The target is sulfur reduction protein DsrE from Betaproteobacteria.

Target sequence: MSGHPSLAILMWSADLSAPERLATPFVMAQAALALDATVELYFTARSVQLLTPAAGATPIGFGAERLALGAYLAQSHAAGVRMYACSQALHAAGLRREDLIPACQGLGGSVQFIDRSLDPAWRTLVF

Starting nanobody, numbered sequentially along the chain: QVKLEESGGGSVQTGGSLRLTCAASGRTASKYVMGWFRQAPGKEREFVSGINILGEVTGYADSVKGRFTISRDNAKNTVDLQMNSLKPEDTAIYYCAAANMFADISRESNIAYWGQGTQVTVSS

Here is the predicted structure of the unmutated complex.
């Protein structure tokens, strides 16, 4: 019952103003899933807006053929990625929990993320 | 690590039907986009159909649209290709393929895992 590597990814500076940079966090999450890791995504600051249905229509990443953000979110969720939004960031953005996509597991802020970063069974990445 | 094993190939007359099944094994098999390629004698391997982890079809080759249906069962870790109204030009070795979740499975260079192939022969 031990030993799966686990990855917590903080989405802090990522937003729709630079869509070419937004696929990479999901690609890293997918790579961790392929290695049979548990993966959590934490959305804070401007990145909480990525969890709205409207944001989901935007094609992200680079190259000629791009998936929409919503497809990345839906497929990541179906593969078992847990997604959390910072309540202070939602409040600052004028958003409520019910304004977010259903794939969002709930609220998760700095204490929950730092708990992962202080746990030797977890690794962290920030975008 | 994912392993892919095809079954259901065989011989059939023009107008007939076959159902191919790809059984995927491995702890992470359900997290791959899956599909089928085929290779006719003397030709390059070509994309047939793909399906993502949500069970949404990502595409069909123009030559098979309306005749072939891809489906997926993540509980069984299987991907099926129902082939109806078969034509002699459908004769080929059919390969199951898996790619990383967000990759374009229609591009052969994106395929991470291949099955060994199963022969389909459509006679006049």
């Amino acid at each position: 019952m031990s030993g799966h590597p686990s990855l917590a990814i903080l989405m802090w500076s990522a937003d729709l103003s630079a869509p070419e940079r937004l696929a990479t966090p999901f690609v890293m999450a997918q790579a961790a899933l392929a290695l049979d890791a548990t993966v959590e995504l934490y959305f804070t600051a401007r990145s909480v807006q990525l969890l709205t249905p409207a944001a989901g229509a935007t094609p992200i990443g680079f190259g000629a053929e791009r998936l929409a953000l919503g497809a990345y979110l839906a497929q990541s969720h179906a593969a078992g990625v847990r997604m959390y939004a910072c309540s202070q960031a939602l409040h600052a953005a004028g958003l409520r929990r019910e304004d977010l996509i259903p794939a969002c597991q709930g609220l998760g802020g700095s204490v929950q993320f730092i708990d992962r970063s202080l746990d030797p069974a977890w690794r962290t990445l920030v975008f | 690590q994912v392993k892919l094993e095809e079954s259901g190939g065989g011989s059939v007359q023009t107008g007939g039907s076959l159902r191919l099944t790809c059984a995927a094994s491995g702890r992470t098999a359900s997290k791959y986009v899956m599909g089928w390629f085929r290779q006719a004698p003397g030709k390059e391997r070509e994309f047939v159909s793909g399906i993502n982890i949500l069970g949404e079809v990502t595409g069909y080759a123009d030559s098979v649209k309306g005749r072939f249906t891809i489906s997926r069962d993540n509980a069984k870790n299987t991907v099926d290709l129902q082939m109806n109204s078969l034509k002699p030009e459908d004769t080929a070795i059919y390969y199951c393929a898996a790619a990383n979740m967000f990759a374009d499975i229609s591009r052969e260079s994106n395929i991470a895992y291949w099955g060994q192939g199963t022969q389909v022969t459509v006679s006049s």

All structures and mutation effects described here are computer predictions, not measurements.

## Design 1

I53S+F102M ranks lower than the starting nanobody, which is the first reference. In the binder's CDR2, I53 rests against the target's helical Q75, A78 and A79, while F102 in CDR3 meets the target's F26, Q30, L67 and Y72. The variant cannot be placed reliably. Serine offers little nonpolar surface and methionine lacks a flat ring, so either could explain the decline.

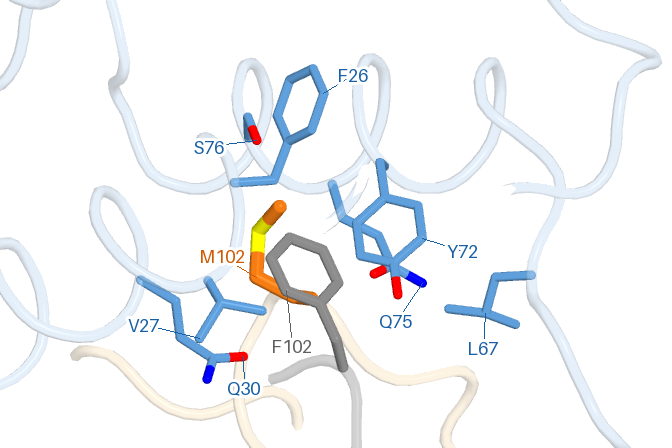
F102M beside target F26, Q30, L67 and Y72, with the old side chain gray, the new one orange and target residues blue. Here and below, any dashes link polar atoms that lie close in one sampled model; some don't hold up in repeat predictions, and the text doesn't count them.

## Design 2

With L54I+M101R, computed binding goes down. The binder's L54 (CDR2) lies along the target's A74, Q75 and A78, and its M101 (CDR3) touches Q30, Q75 and A79. No dependable binding mode emerges. Isoleucine branches closer to the backbone than leucine, and arginine brings a charge to an uncharged patch; both are plausible costs.

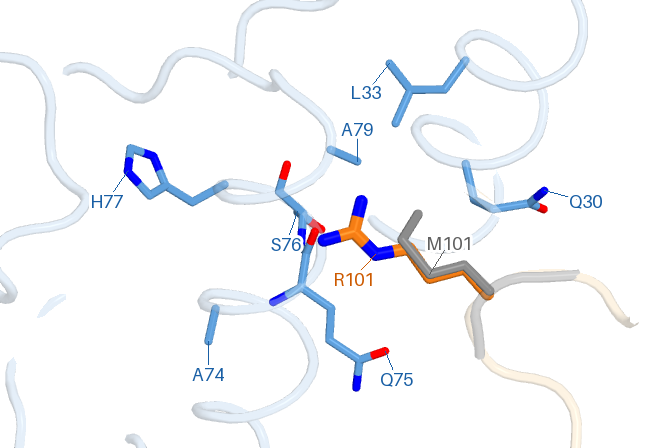
M101R, overlaid on the reference pose, near target Q30, Q75 and A79.

## Design 3

I53L+N100L is expected to be a stronger binder and becomes the reference. The binder's L53 keeps only the target's A79 of isoleucine's partners, and L100 in CDR3 touches the target's Q30, as asparagine did. The backbones of binder M101 and F102 now form hydrogen bonds to Q30. Leucine at 100 may help seat the loop around this glutamine, although the two mutations are not tested apart.

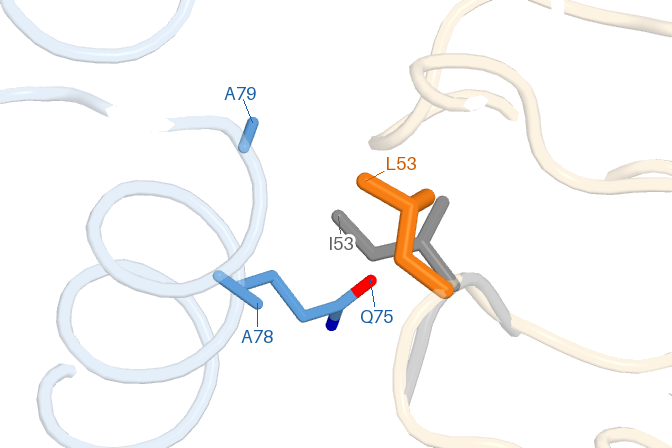
I53L next to target Q75, A78 and A79.

## Design 4

The modelled interaction gets much weaker with R27K+N52E. In the reference, the binder's R27 (CDR1) forms a salt bridge with the target's D36 and a hydrogen bond with H4, both in loops, and its N52 (CDR2) sits against the target's Q75. The variant's position is uncertain. Lysine keeps the charge but not arginine's reach or spread of hydrogen-bond donors, and glutamate adds a charge beside a neutral residue.

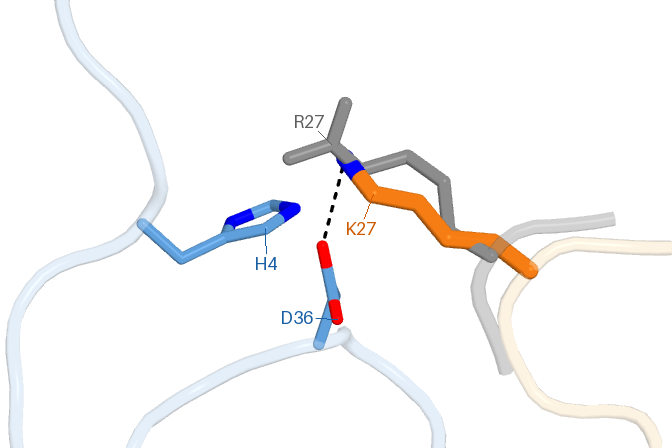
R27K with target H4 and D36.

## Design 5

R27G+F102M ranks far lower. Glycine removes the binder side chain that engaged the target's H4 and D36. Methionine replaces a ring that touched the target's F26, Q30, Y72 and Q75, on a residue whose backbone also bonded to Q30. The prediction settles on no clear arrangement, perhaps because two separate anchors are disturbed together.

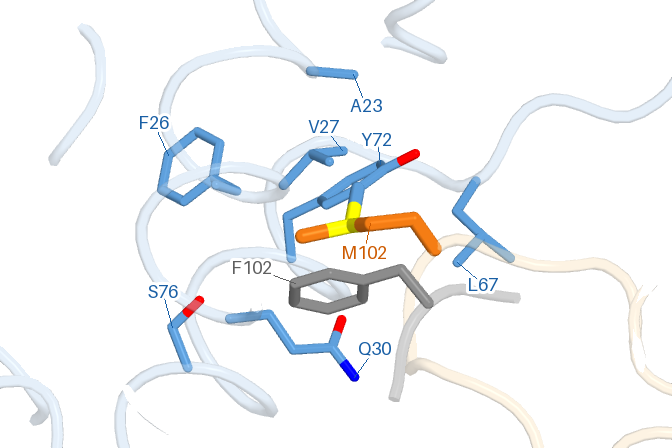
F102M among target F26, Q30, L67 and Y72.

## Design 6

Computed binding drops sharply for R27L+F102K. Leucine at binder position 27 can make neither the salt bridge to the target's D36 nor the hydrogen bond to H4. Lysine at 102 brings a charge where phenylalanine met the target's aromatic F26 and Y72. With no trustworthy pose, the likely reading is that one or both sites receive unsuitable chemistry.

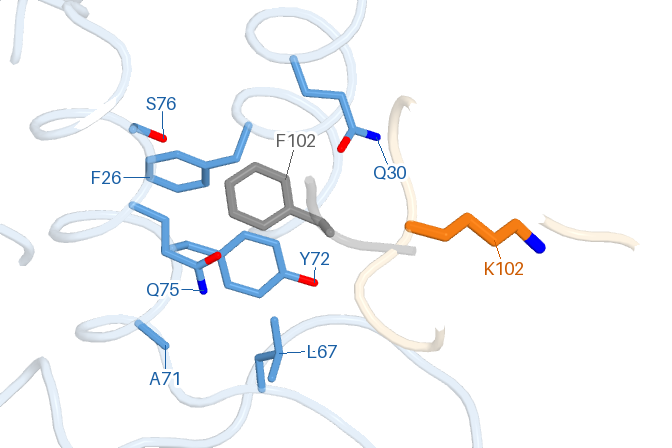
F102K, overlaid on the reference pose, near target F26, Q30 and Y72.

## Design 7

L53I+M101H is expected to be a much weaker binder. The binder's L53 touched the target's A79, while M101 lay against Q30, L33 and A79 and bonded to Q30 through its backbone. The variant docks ambiguously. Since isoleucine at 53 fits in the starting nanobody, suspicion falls more on histidine, a rigid, polar ring replacing a flexible, nonpolar chain.

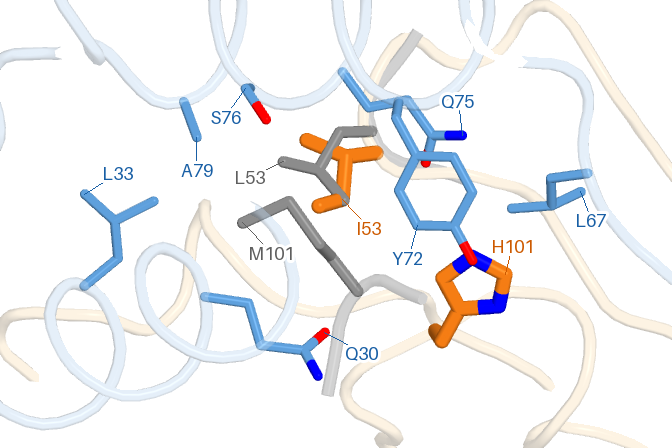
M101H and L53I, overlaid on the reference pose, near target Q30, L33, Q75 and A79.

## Design 8

V33A+D104N raises computed binding, and this design becomes the reference. The binder's D104 in CDR3 sat close to E65 on a target loop, pairing two negative charges. Asparagine is similar in shape but neutral, and forms a hydrogen bond with E65. Binder R27 also gains close contact with the target's D36. Relief of repulsion is the likeliest explanation, though an indirect effect from binder position 33 in CDR1 remains possible: neither valine nor alanine there holds a steady contact with the target.

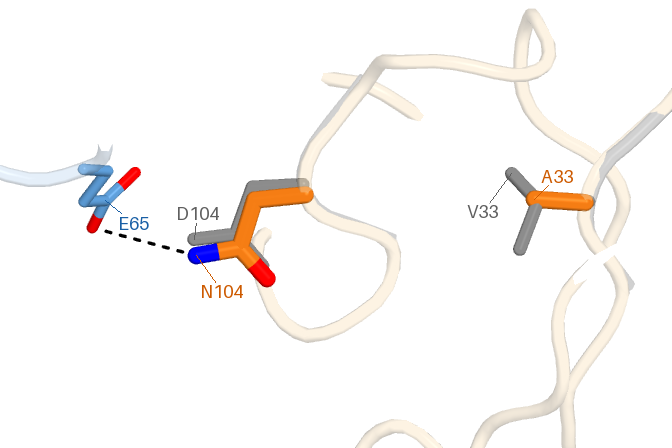
D104N and V33A, with target E65.

## Design 9

For L53H+N104H, the modelled interaction gets much weaker. The binder gives up a leucine against the target's A79 and an asparagine hydrogen-bonded to E65, and its placement becomes unreliable. Histidine may be too polar for the alanine-rich helix face, and its ring may not reproduce asparagine's bonding geometry at 104.

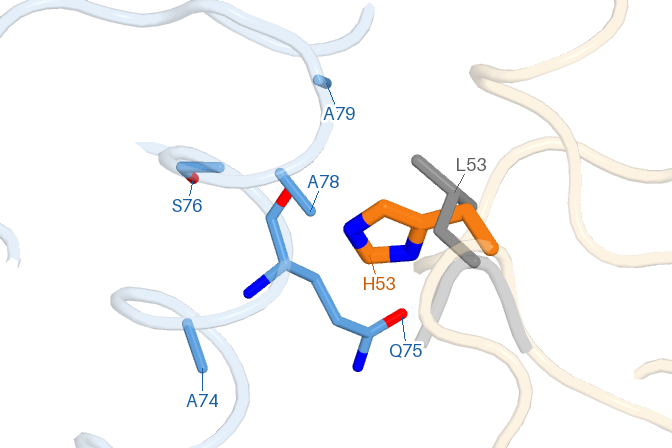
L53H, overlaid on the reference pose, near target Q75, A78 and A79.

## Design 10

L100Y+N104K ranks lower than the reference. The binder's Y100 keeps leucine's contact with the target's Q30 and extends to A34, while K104 lies against the target's E65 and replaces the hydrogen bond with a salt bridge. These contacts look favorable and do not explain the result. The ring may be too bulky, or the exposed salt bridge may not repay the cost of restraining lysine.

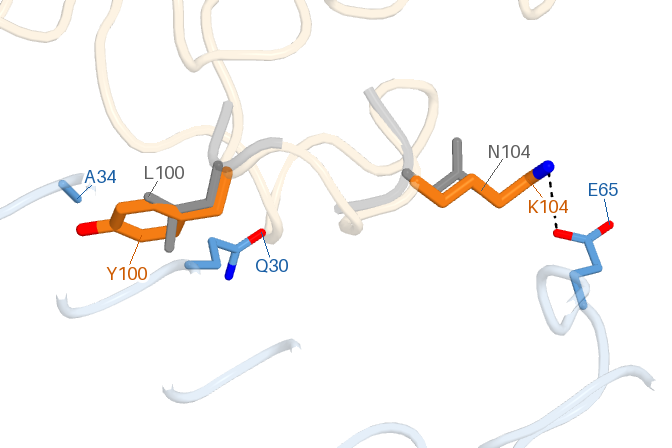
L100Y and N104K with target Q30, A34 and E65.

## Design 11

Computed binding goes down with A33V+L100F. The restored valine at binder position 33 only grazes the target's Q75, which alanine did not steadily contact. F100 adds the target's A34 to its Q30 contact, as tyrosine did, but binder F102 loses touch with Q75. An aromatic ring at 100 may nudge CDR3 out of position, although the valine could also be responsible.

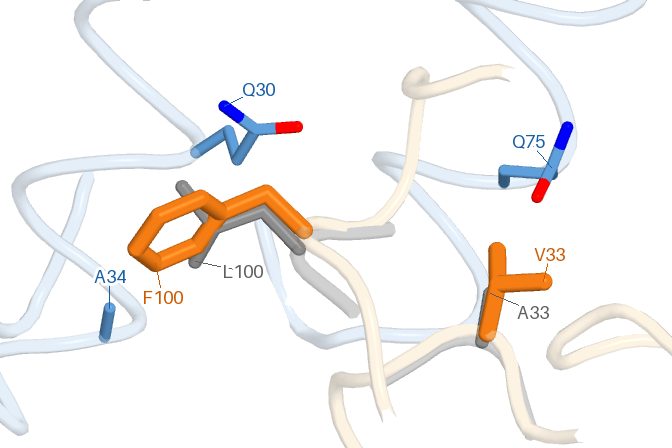
L100F and A33V with target Q30, A34 and Q75.

## Design 12

T28S+L54V ranks far lower. In CDR1, the binder's T28 leaned against the target's A34 and D36; serine instead forms hydrogen bonds with D36 and the backbone of target L33. V54 touches the target's A74 and Q75 just as leucine did, and binder K31 gains contact with A79. The contacts leave so large a drop unexplained, though both mutations trim nonpolar surface.

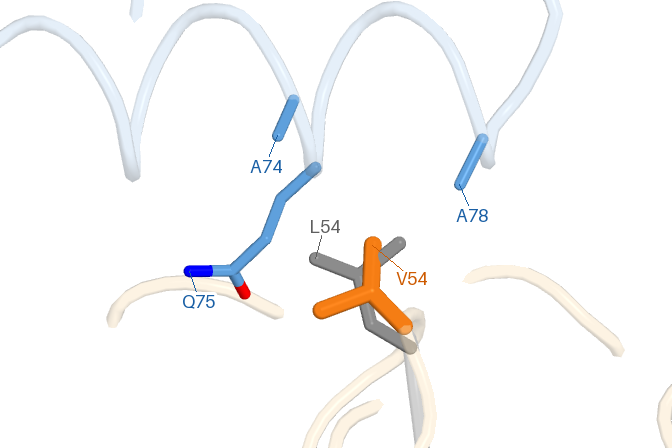
L54V beside target A74, Q75 and A78.

## Design 13

With Y32W+L53I, the modelled interaction gets stronger, and both mutations are carried into the new reference. The binder's Y32 in CDR1 only brushed the target's A34, whereas the larger tryptophan rests against it. I53 recovers the target's Q75 and A78 alongside A79. Both changes appear to cover small, nonpolar helix residues more fully, and their shares cannot be separated.

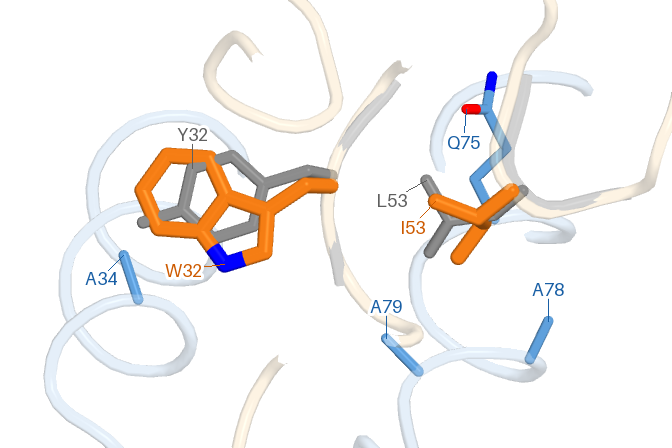
L53I and Y32W with target A34, Q75, A78 and A79.

## Design 14

I53T+N104G is expected to be a much weaker binder. Threonine keeps the branching of the binder's I53 but presents a shorter, more polar side chain to the target's Q75, A78 and A79. Glycine removes the amide that touched and hydrogen-bonded to the target's E65, and may loosen CDR3. No well-defined complex is predicted.

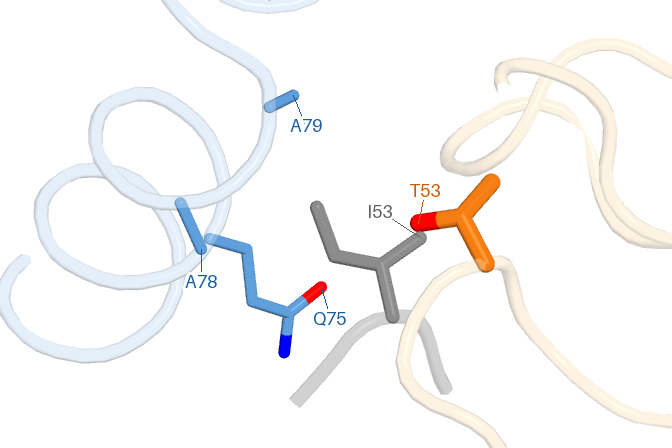
I53T facing target Q75, A78 and A79.

## Design 15

L54K+L100F sends computed binding steeply down. Lysine puts a charge where the binder's L54 covered the target's A74 and Q75, and phenylalanine again enlarges the residue next to the target's Q30. The binder's orientation is left unresolved. Either mutation could contribute, since every replacement for L54 and every aromatic at 100 so far belongs to a lower-ranking design.

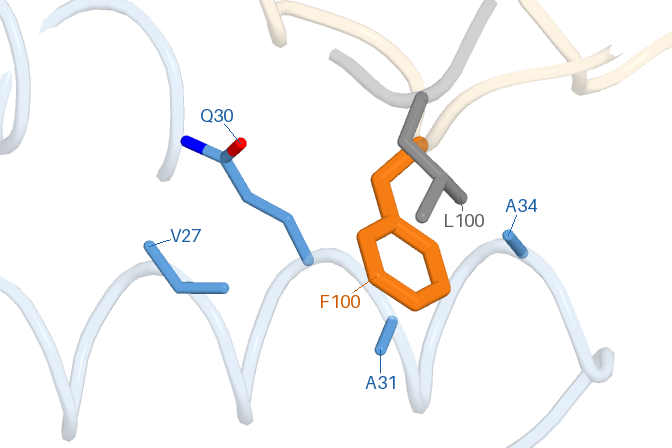
L100F near target Q30 and A34.

## Design 16

The modelled interaction is far weaker for R27T+F102M. Threonine is too short and lacks the charge to reproduce the salt bridge from binder R27 to the target's D36. Methionine replaces a ring now surrounded by the target's F26, Q30, L67, Y72 and Q75. As with the earlier paired changes at these positions, no convincing pose appears, and the loss cannot be assigned to one site.

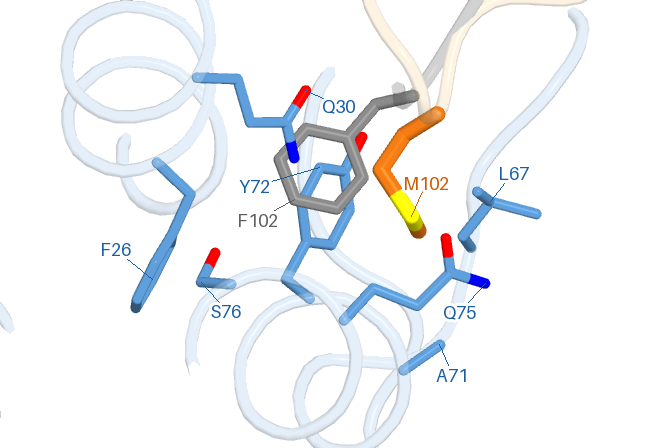
F102M amid target F26, Q30, L67, Y72 and Q75.

## Design 17

I53S+F102L ranks far below the reference. Serine strips away the binder's nonpolar cover for the target's Q75, A78 and A79. Leucine keeps position 102 hydrophobic but offers no aromatic face to the target's F26 and Y72. The variant finds no reliable placement. Hydrophobicity alone may be insufficient at 102, although the serine could account for the drop by itself.

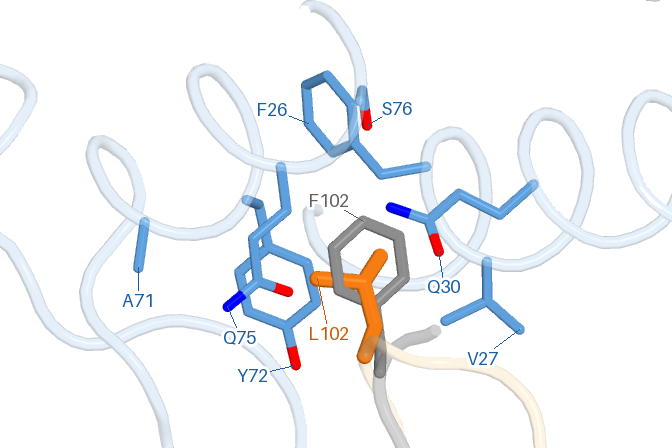
F102L near target F26, Q30, Y72 and Q75.

## What the predictions favor

Design 13 is the best overall. It differs from the start by Y32W+V33A+N100L+D104N, with position 53 back at isoleucine. It ranks far higher than the starting nanobody, and its predicted interface is moderately confident.

Final sequence: QVKLEESGGGSVQTGGSLRLTCAASGRTASKWAMGWFRQAPGKEREFVSGINILGEVTGYADSVKGRFTISRDNAKNTVDLQMNSLKPEDTAIYYCAAALMFANISRESNIAYWGQGTQVTVSS

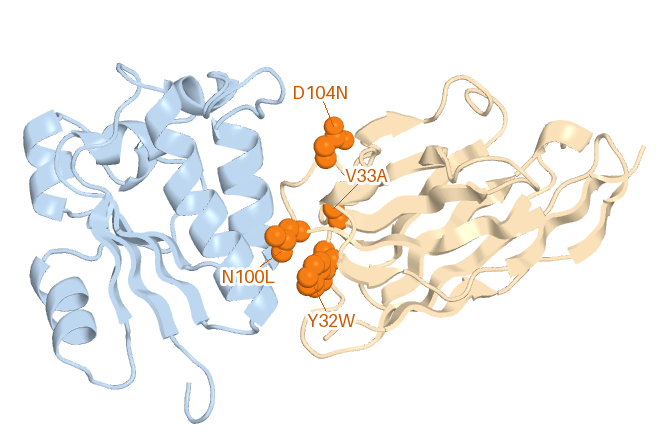
The final complex, with the target pale blue, the binder pale orange and side chains that differ from the start as orange spheres.

Because mutations always come in pairs, the preferences at individual positions are inferences. At the center, the predictions favor a nonpolar CDR3 around the target's Q30. Binder L100 lies against it, M101 and F102 bond to it through their backbones, and the F102 ring meets the target's F26, L67, Y72 and Q75. The helix face formed by the target's A74, Q75, A78 and A79 suits aliphatic side chains: isoleucine or leucine at binder position 53 and leucine at 54, with the neutral N52 alongside. In CDR1, the favored residues are tryptophan at 32, over the target's A34, and threonine at 28, with a small alanine at 33.

The target's acidic loop residues call for polar partners. D36 pairs with binder R27, while E65 takes a hydrogen bond from the neutral N104 and, in the final design, a salt bridge from R107.

The predictions argue against replacing the binder's R27, L54, M101 or F102, even with the similar side chains tried. They also disfavor polar residues at 53, aromatic rings at 100 and a negative charge facing the target's E65. Extra hydrogen bonds or salt bridges are not enough to justify a mutation, since designs that add them can still rank lower.